# Shaping a minibinder against a rubrerythrin domain

An arginine sits on a helix of our target, among acidic side chains and nonpolar patches. It offers a partner three things: a positive charge, hydrogen bond donors and a long stem to lean against. The target is a bacterial rubrerythrin diiron-binding domain-containing protein, and our binder has 63 residues. Every structure and binding effect we discuss, however plausible, is computed rather than measured.

Here is the target: MDIFQFAMQMEVDGEKYYRNLAKKAPHKGIANILNMLADDEMKHYNVFRELKSKTPEMLATQVLANAKNVFQKMKDESPDIKFDISDIELYKKAQEVEKESQDFYLEKSKEIKQQPQREMFLRIAEEEERHYFLLDHLIDFLSKPYTWLENAEFFHLDEY

And here is the starting binder: MTPTEQKRREARQLKDRADRILEREKRAGGPISAEARDEVYRLDEKAFALEAEVLAEEAREAR

Here is the predicted structure of the unmutated complex.
Amino acid sequence: MDIFQFAMQMEVDGEKYYRNLAKKAPHKGIANILNMLADDEMKHYNVFRELKSKTPEMLATQVLANAKNVFQKMKDESPDIKFDISDIELYKKAQEVEKESQDFYLEKSKEIKQQPQREMFLRIAEEEERHYFLLDHLIDFLSKPYTWLENAEFFHLDEY
Amino acid sequence: MTPTEQKRREARQLKDRADRILEREKRAGGPISAEARDEVYRLDEKAFALEAEVLAEEAREAR
């Protein structure tokens, strides 16, 4: 299996994981965020699918900005919101996988001779980092929704 | 056509079918449907499996 096929399989696994997690989500807003992550994974799949033979276009992810809006709306609609966190380890596992994917894409980019392919691996690795941060904030929101948005740290990564 | 060449052709045809699904969904403009997405994954996975068989067969013949 070449590196593009392996990357495609990682993205399929991630997409399916997020779709299944969204079905189990404790709130529609959380499901929406998880489906946005899944959509990003499918976007990456399609990029890797074509990258061996050509240089596809990729729109940058907006998941952090979009998730901010979803969290804000949920708190506005339900200020005393609380969640069943019995599945929290599934979110932490997704976060670990995002870090592993990021590390894989960064490492493989060093082995790629074609500059456009190498650059795309780096761009996707940066998007996996945004997924990692989103999951970190999502875990915090699920665990301690009362403290969300009183802390401005969520917006540091993408404020530019 | 040899059996190995037939597998390579089949793999290409499966990829072409997946391409057509993706183009249709792109022209439709909305989110890709779950059915279309799963079919693309299935077609690509099958094509990759055939390509792996072809490569293994070619490596054995070259020895």

That arginine is the target's Arg49. From the binder's first helix, Lys15, Asp19 and Leu22 gather around it. On the binder's second helix, Asp44 pairs with it too, Arg37 and Tyr41 reach the target's Glu15 and Met42, and Phe48 covers the target's Gln5 and Met8. A script picks substitutions in the binder, and we compare each variant with the current lead, the best design so far.

## Variant 1

Against the target, the Ala18Met + Arg37Ala + Tyr41Leu + Phe48Ile variant is predicted to perform far worse than the starting design. No reliable binding position emerges. The second helix gives up two aromatic rings and the arginine that pairs with the target's Glu15, so much of its binding surface probably goes at once.

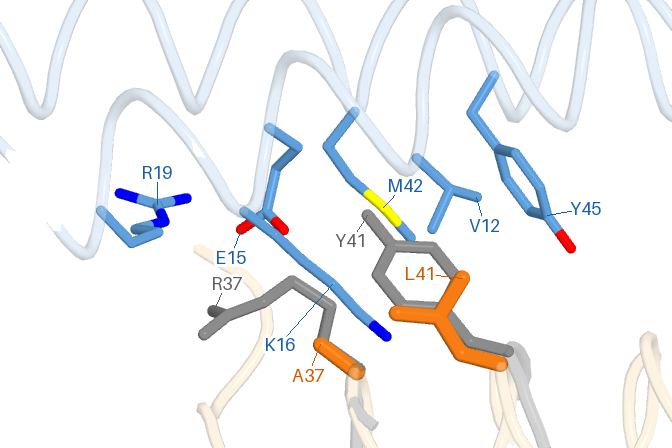
Tyr41Leu and Arg37Ala are laid onto the earlier pose near the target's Glu15, Met42 and Tyr45, with old side chains gray, new ones orange and target residues blue. In every panel, a dashed line is a polar contact in that particular model; the text follows the consensus of the predictions, so the two can differ.

## Variant 2

When Lys15Asp + Ile32Leu + Arg37Ala + Asp44Pro is applied, contact with the target should weaken sharply. The binder's placement is again uncertain. Arg37 and Asp44 each supplied a salt bridge, and proline, lacking a backbone amide hydrogen, may also disrupt the second helix.

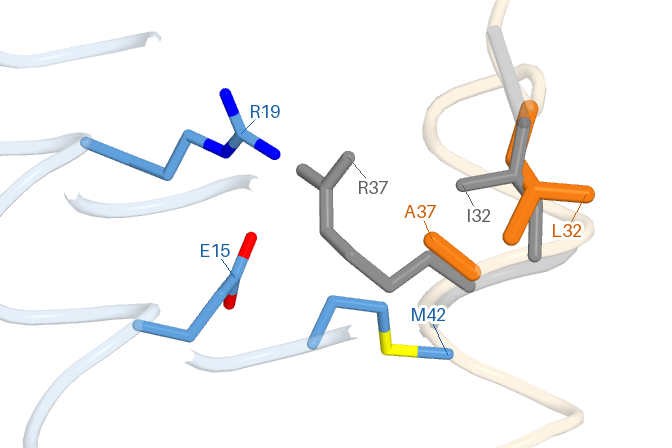
Arg37Ala and Ile32Leu are overlaid on the earlier pose beside the target's Glu15, Arg19 and Met42.

## Variant 3

Should Arg9Glu + Asp19Ser be made, recognition of the target is expected to improve. Binder position 9 has no lasting contact before or after. At position 19, a salt bridge to the target's Arg49 becomes a hydrogen bond. Why would giving up a charge help? Perhaps serine sits more comfortably near the target's acidic Glu50, though we cannot separate the two substitutions. Both carry forward into the current lead.

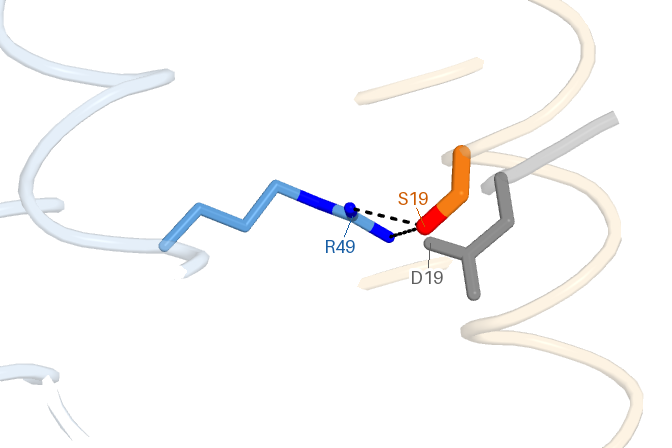
Asp19Ser is shown with the target's Arg49.

## Variant 4

The Leu22Tyr + Ile32Thr variant is predicted to perform far better than the current lead. Leucine lay against the target's Asn46 and Arg49, whereas tyrosine spans Asn46 and Met42. In the binder's loop, Thr32 leaves that methionine and only grazes the target's Arg19.

The neighbors adjust. The binder's Ser19 gains a hydrogen bond to the target's Glu50, and its Val40 meets Met42, while its Lys15 loses a backbone hydrogen bond to Arg49. A broad ring with a polar tip plausibly suits this mixed surface. We keep both substitutions.

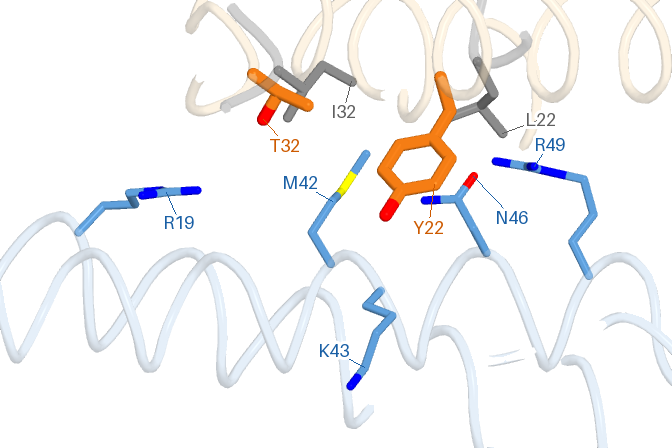
Leu22Tyr and Ile32Thr appear among the target's Arg19, Met42, Asn46 and Arg49.

## Variant 5

With Tyr22Ser + Arg37Leu applied, contact should become much weaker, and the modelled complex is no longer dependable. Both original side chains rested on the target's Met42. Serine probably leaves a gap there, and leucine cannot form a salt bridge with the target's Glu15.

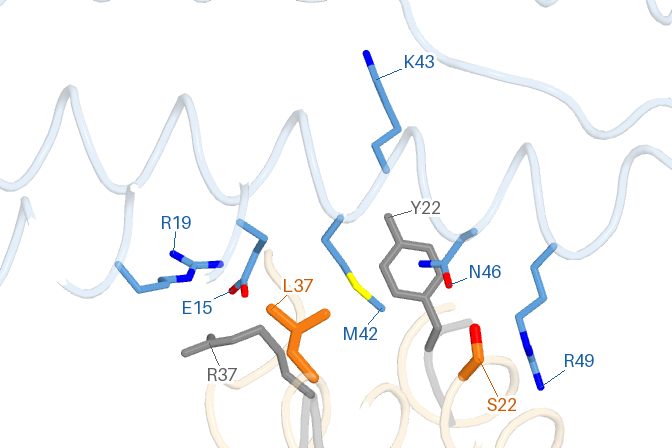
Arg37Leu and Tyr22Ser are shown with the target's Glu15, Met42 and Asn46.

## Variant 6

Should Lys15Phe + Glu23Asn + Val40Ile + Leu55Lys be made, we expect recognition to improve. Phe15 lies against the target's Arg49, as lysine did, and also reaches Lys52. An aromatic ring is a natural partner for such long, cationic side chains. Asn23 makes a hydrogen bond to the target's Glu50, which glutamate would tend to repel.

Ile40 keeps valine's contact with the target's Met42, and Lys55 stays clear of the interface. Elsewhere, the binder's Glu51 gains a salt bridge to the target's Lys52, though it also nears the like-charged Asp2. The credit belongs to the set, and all four enter the current lead.

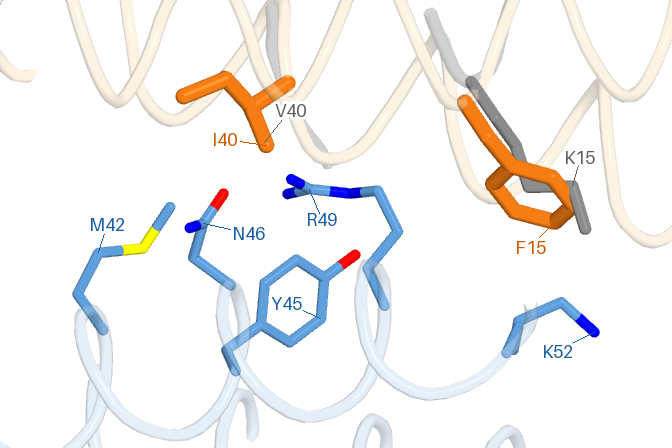
Val40Ile and Lys15Phe are drawn beside the target's Met42, Arg49 and Lys52.

## Variant 7

Against the target, the Ile40Ala + Glu51Asp variant is predicted to do far worse than the current lead. It finds no convincing fit. Both side chains get shorter, so alanine may fall short of the target's Met42, and aspartate of its Lys52.

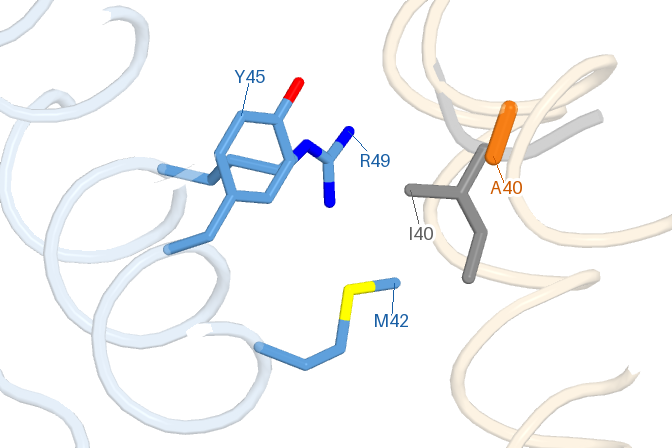
Ile40Ala is shown near the target's Met42, Tyr45 and Arg49.

## Variant 8

When Tyr22Leu + Pro31Gly is applied, contact should weaken greatly. In the current lead, Tyr22 covers the target's Met42, Lys43 and Asn46, but leucine reaches only Asn46. The binder's Asn23 also loses its hydrogen bond to the target's Glu50. Glycine gives up proline's faint touch on the target's Asp39 and may loosen the loop.

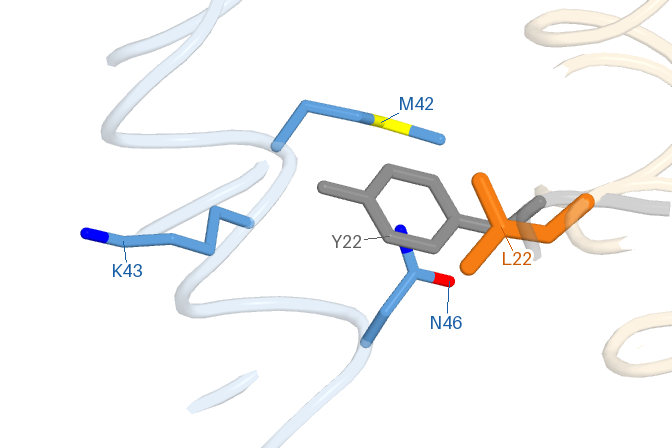
Tyr22Leu faces the target's Met42, Lys43 and Asn46.

## Variant 9

Should Ala18Glu + Tyr22Trp be made, predicted recognition deteriorates severely. Yet tryptophan touches the same three residues as tyrosine, and Glu18 adds a salt bridge to the target's Arg49. The losses lie nearby: the binder's Phe15 leaves the target's Lys52, and its Ser19 and Asn23 each lose a contact with Glu50. The larger side chains may be nudging the first helix out of place.

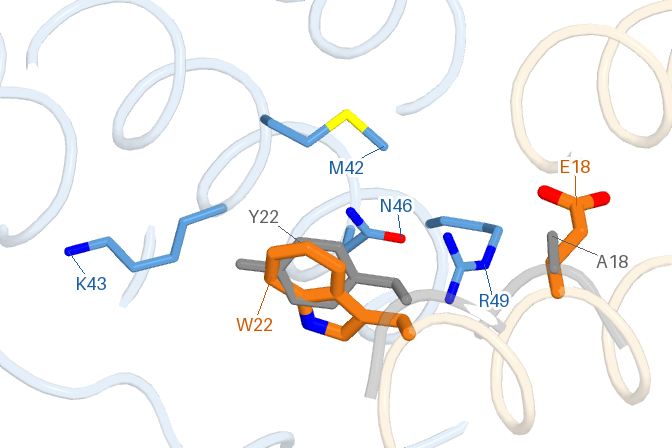
Tyr22Trp and Ala18Glu are shown with the target's Met42, Lys43, Asn46 and Arg49.

## Variant 10

The Tyr22Leu + Pro31Met variant is predicted to perform far worse than the current lead. Methionine settles against the target's Asp39, but leucine again holds only Asn46, and the binder's Asn23 again lets go of Glu50. Two different loop substitutions now give similar losses, which points toward the missing tyrosine as the cause.

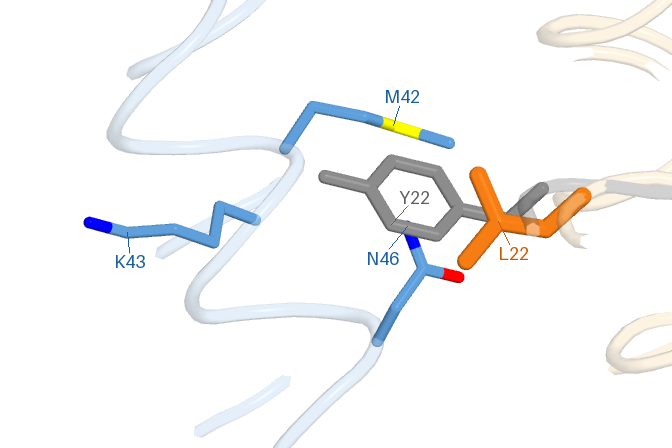
Tyr22Leu is drawn against the target's Met42, Lys43 and Asn46.

## Variant 11

With Tyr22Leu + Asp44Leu applied, contact should be far weaker. The binder adopts a different pose, with Leu22 against the target's Asn32 and Leu44 against its Ile33. Asp44 had made a hydrogen bond to the target's Tyr45 and a salt bridge to Arg49. Leucine can do neither, which may help explain the move.

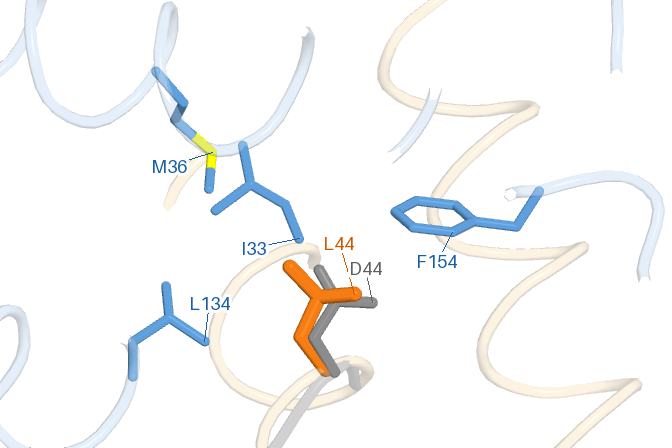
Asp44Leu is shown near the target's Ile33, Met36, Leu134 and Phe154, with the old binder laid onto the new pose.

## Variant 12

Should Phe15Ile + Arg37Gln be made, recognition is expected to fall off steeply. Isoleucine loses the ring's contacts with the target's Arg49 and Lys52. Glutamine stays on the target's Met42 and finds a hydrogen bond to Asn46, but the salt bridge to Glu15 is gone. The binder's Tyr22 and Ile40 also leave Met42, suggesting that the disturbance spreads across both helices.

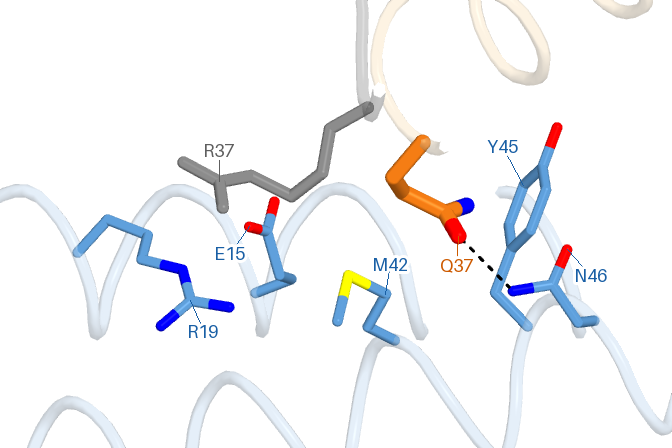
Arg37Gln appears among the target's Glu15, Arg19, Met42 and Asn46.

## Variant 13

Against the target, the Ala18Leu + Ser19Arg variant is predicted to perform worse than the current lead. The binder shifts to another surface, where Leu18 meets the target's Phe133 and the new arginine pairs with Glu129. At the original site, two bulkier side chains, one of them positive, would probably crowd the target's Arg49.

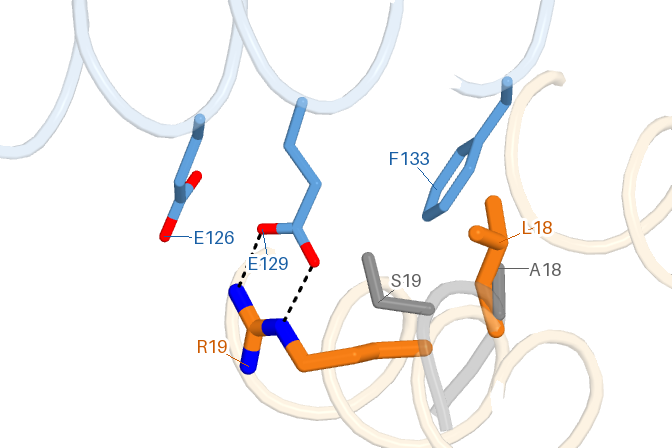
Ser19Arg and Ala18Leu are shown by the target's Glu126, Glu129 and Phe133, with the old binder overlaid on the new pose.

## Variant 14

When Ala18Leu + Asn23Ile + Phe48Leu + Glu51Asn is applied, contact should weaken drastically, and we get no trustworthy arrangement. The substitutions remove the binder's polar partners for the target's Glu50 and Lys52, along with the ring over its Gln5 and Met8. Any of these could contribute.

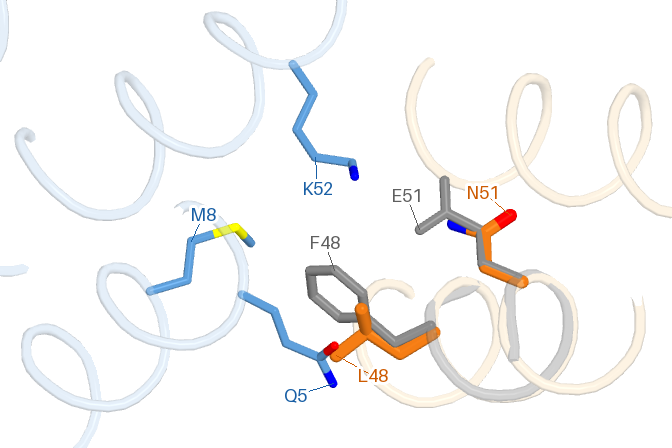
Phe48Leu and Glu51Asn are laid onto the earlier pose near the target's Gln5, Met8 and Lys52.

## Variant 15

Should Phe15Trp + Ala18Arg be made, we expect much poorer recognition. Tryptophan keeps the target's Arg49 but loses Lys52. Arg18 makes a hydrogen bond to the target's Asn46, while bringing a positive charge close to Arg49. The binder's Ser19 loses both its hydrogen bonds, so crowding and repulsion are plausible causes.

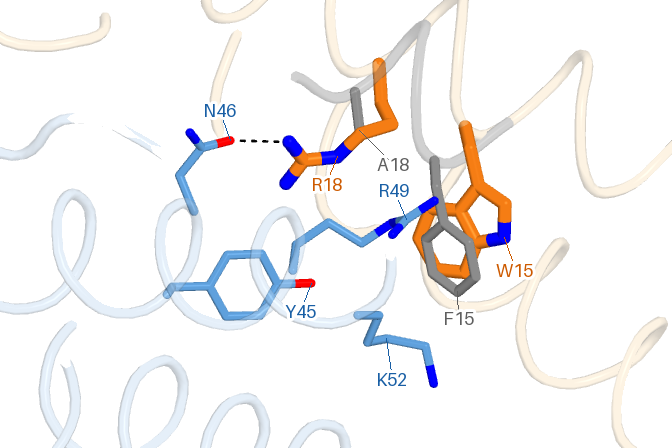
Ala18Arg and Phe15Trp are drawn with the target's Asn46, Arg49 and Lys52.

## Variant 16

The Ala18Trp + Ser19Arg + Tyr22His + Pro31His variant is predicted to do far worse than the current lead. New contacts do form. Trp18 spreads over the target's Asn46, Arg49 and Glu50, and His31 meets its Asp39. The new arginine pairs with Glu50, albeit near the target's positive Lys54.

But His22 retains only the target's Asn46, and the hydrogen bonds from binder positions 19 and 23 disappear. The additions apparently cannot replace what they displace.

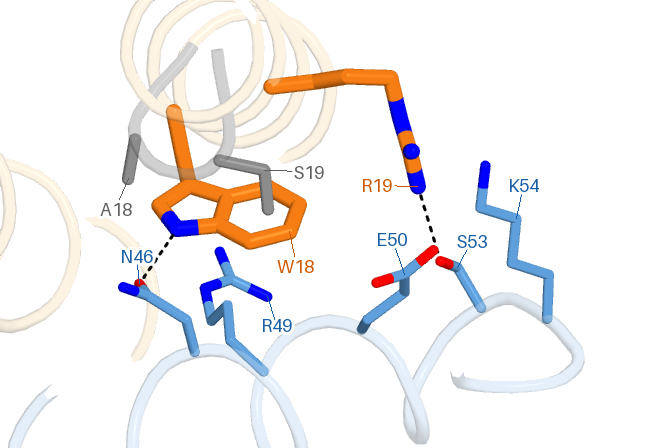
Ser19Arg and Ala18Trp appear beside the target's Asn46, Arg49, Glu50 and Lys54.

## Variant 17

With Tyr22Leu + Pro31Glu + Tyr41Phe + Asp44Leu applied, contact should weaken markedly. The binder's position is unresolved. Besides losing the ring at 22 and the charge at 44, it loses the Tyr41 hydroxyl that bonds to the target's Glu15. Glu31 might also repel the target's Asp39.

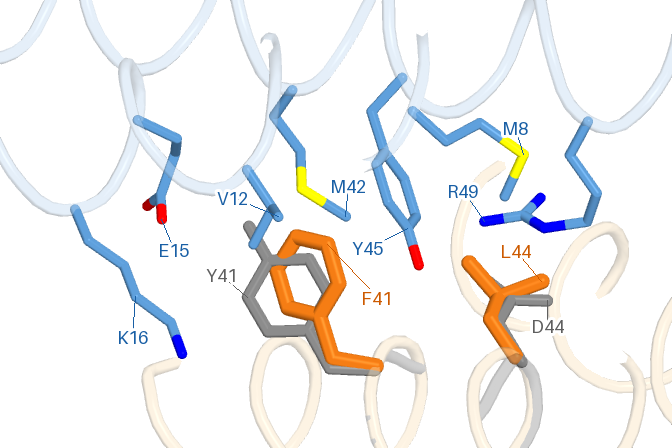
Tyr41Phe and Asp44Leu are overlaid on the earlier pose by the target's Glu15, Tyr45 and Arg49.

## Variant 18

Should Tyr41Phe + Asp44Pro be made, recognition is predicted to deteriorate badly, with no credible complex. Phenylalanine keeps a ring, but the pair removes the side chain links to the target's Glu15, Tyr45 and Arg49 made at these positions. Proline may also kink the helix.

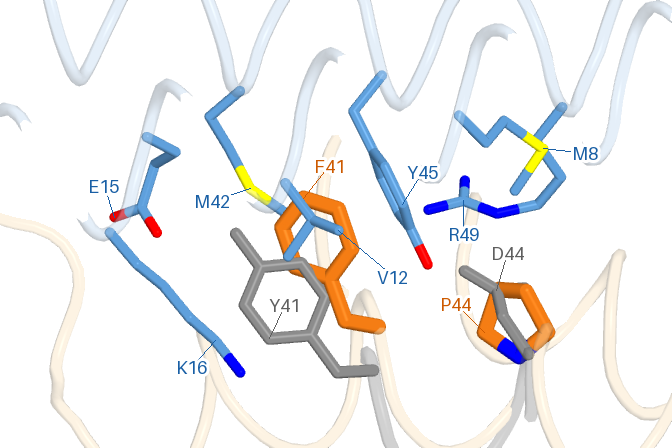
Tyr41Phe and Asp44Pro are laid onto the earlier pose near the target's Glu15, Tyr45 and Arg49.

## Variant 19

Against the target, the Asn23Ile + Tyr41Phe + Phe48His + Glu51Trp variant is predicted to perform far worse than the current lead. Where it would sit is unclear. It gives up polar partners for the target's Glu50, Glu15 and Lys52, and brings a smaller, more polar ring to Met8. Since Tyr41Phe never comes alone, the hydroxyl's own value remains uncertain.

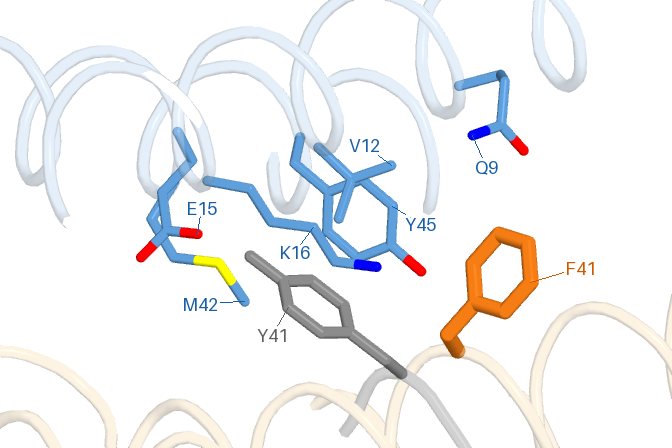
Tyr41Phe is shown among the target's Val12, Glu15, Lys16, Met42 and Tyr45.

## What this target wants

The best design overall is variant 6, which has a confidently modelled interface and is predicted to bind far better than the start. It carries Arg9Glu + Lys15Phe + Asp19Ser + Leu22Tyr + Glu23Asn + Ile32Thr + Val40Ile + Leu55Lys.

Here is its sequence: MTPTEQKREEARQLFDRASRIYNREKRAGGPTSAEARDEIYRLDEKAFALEAEVKAEEAREAR

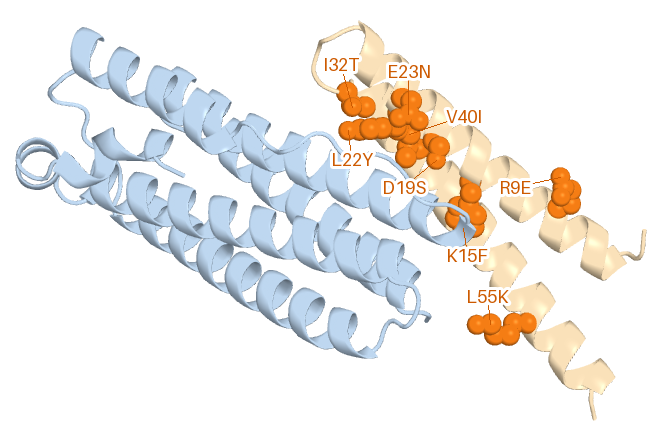
The whole final complex shows the target in pale blue and the binder in pale orange, with side chains that differ from the start as orange spheres.

Because the substitutions came in groups, our preference at any single position is an inference. On the binder's first helix, the predictions favor two rings with compact residues beside them. Phe15 lies across the target's Arg49 and Lys52, and Tyr22 across its Met42, Lys43 and Asn46. Ala18 stays small next to Arg49, while neutral, polar Ser19 and Asn23 supply hydrogen bonds to Glu50.

On the second helix, they favor Arg37 and Tyr41 facing the target's Glu15, nonpolar Ile40 against Met42, and acidic Asp44 linking Tyr45 and Arg49. Phe48 covers the target's Gln5 and Met8, and Glu51 reaches its Lys52.

The predictions argue against bulk at binder positions 18 and 19, replacing the rings at 15 and 22, shortening 40 and 51 together, and removing the charges at 37 and 44, whether with proline or otherwise. They favor fitting closely around the target's Arg49 and Met42 over adding a contact that costs its neighbors theirs.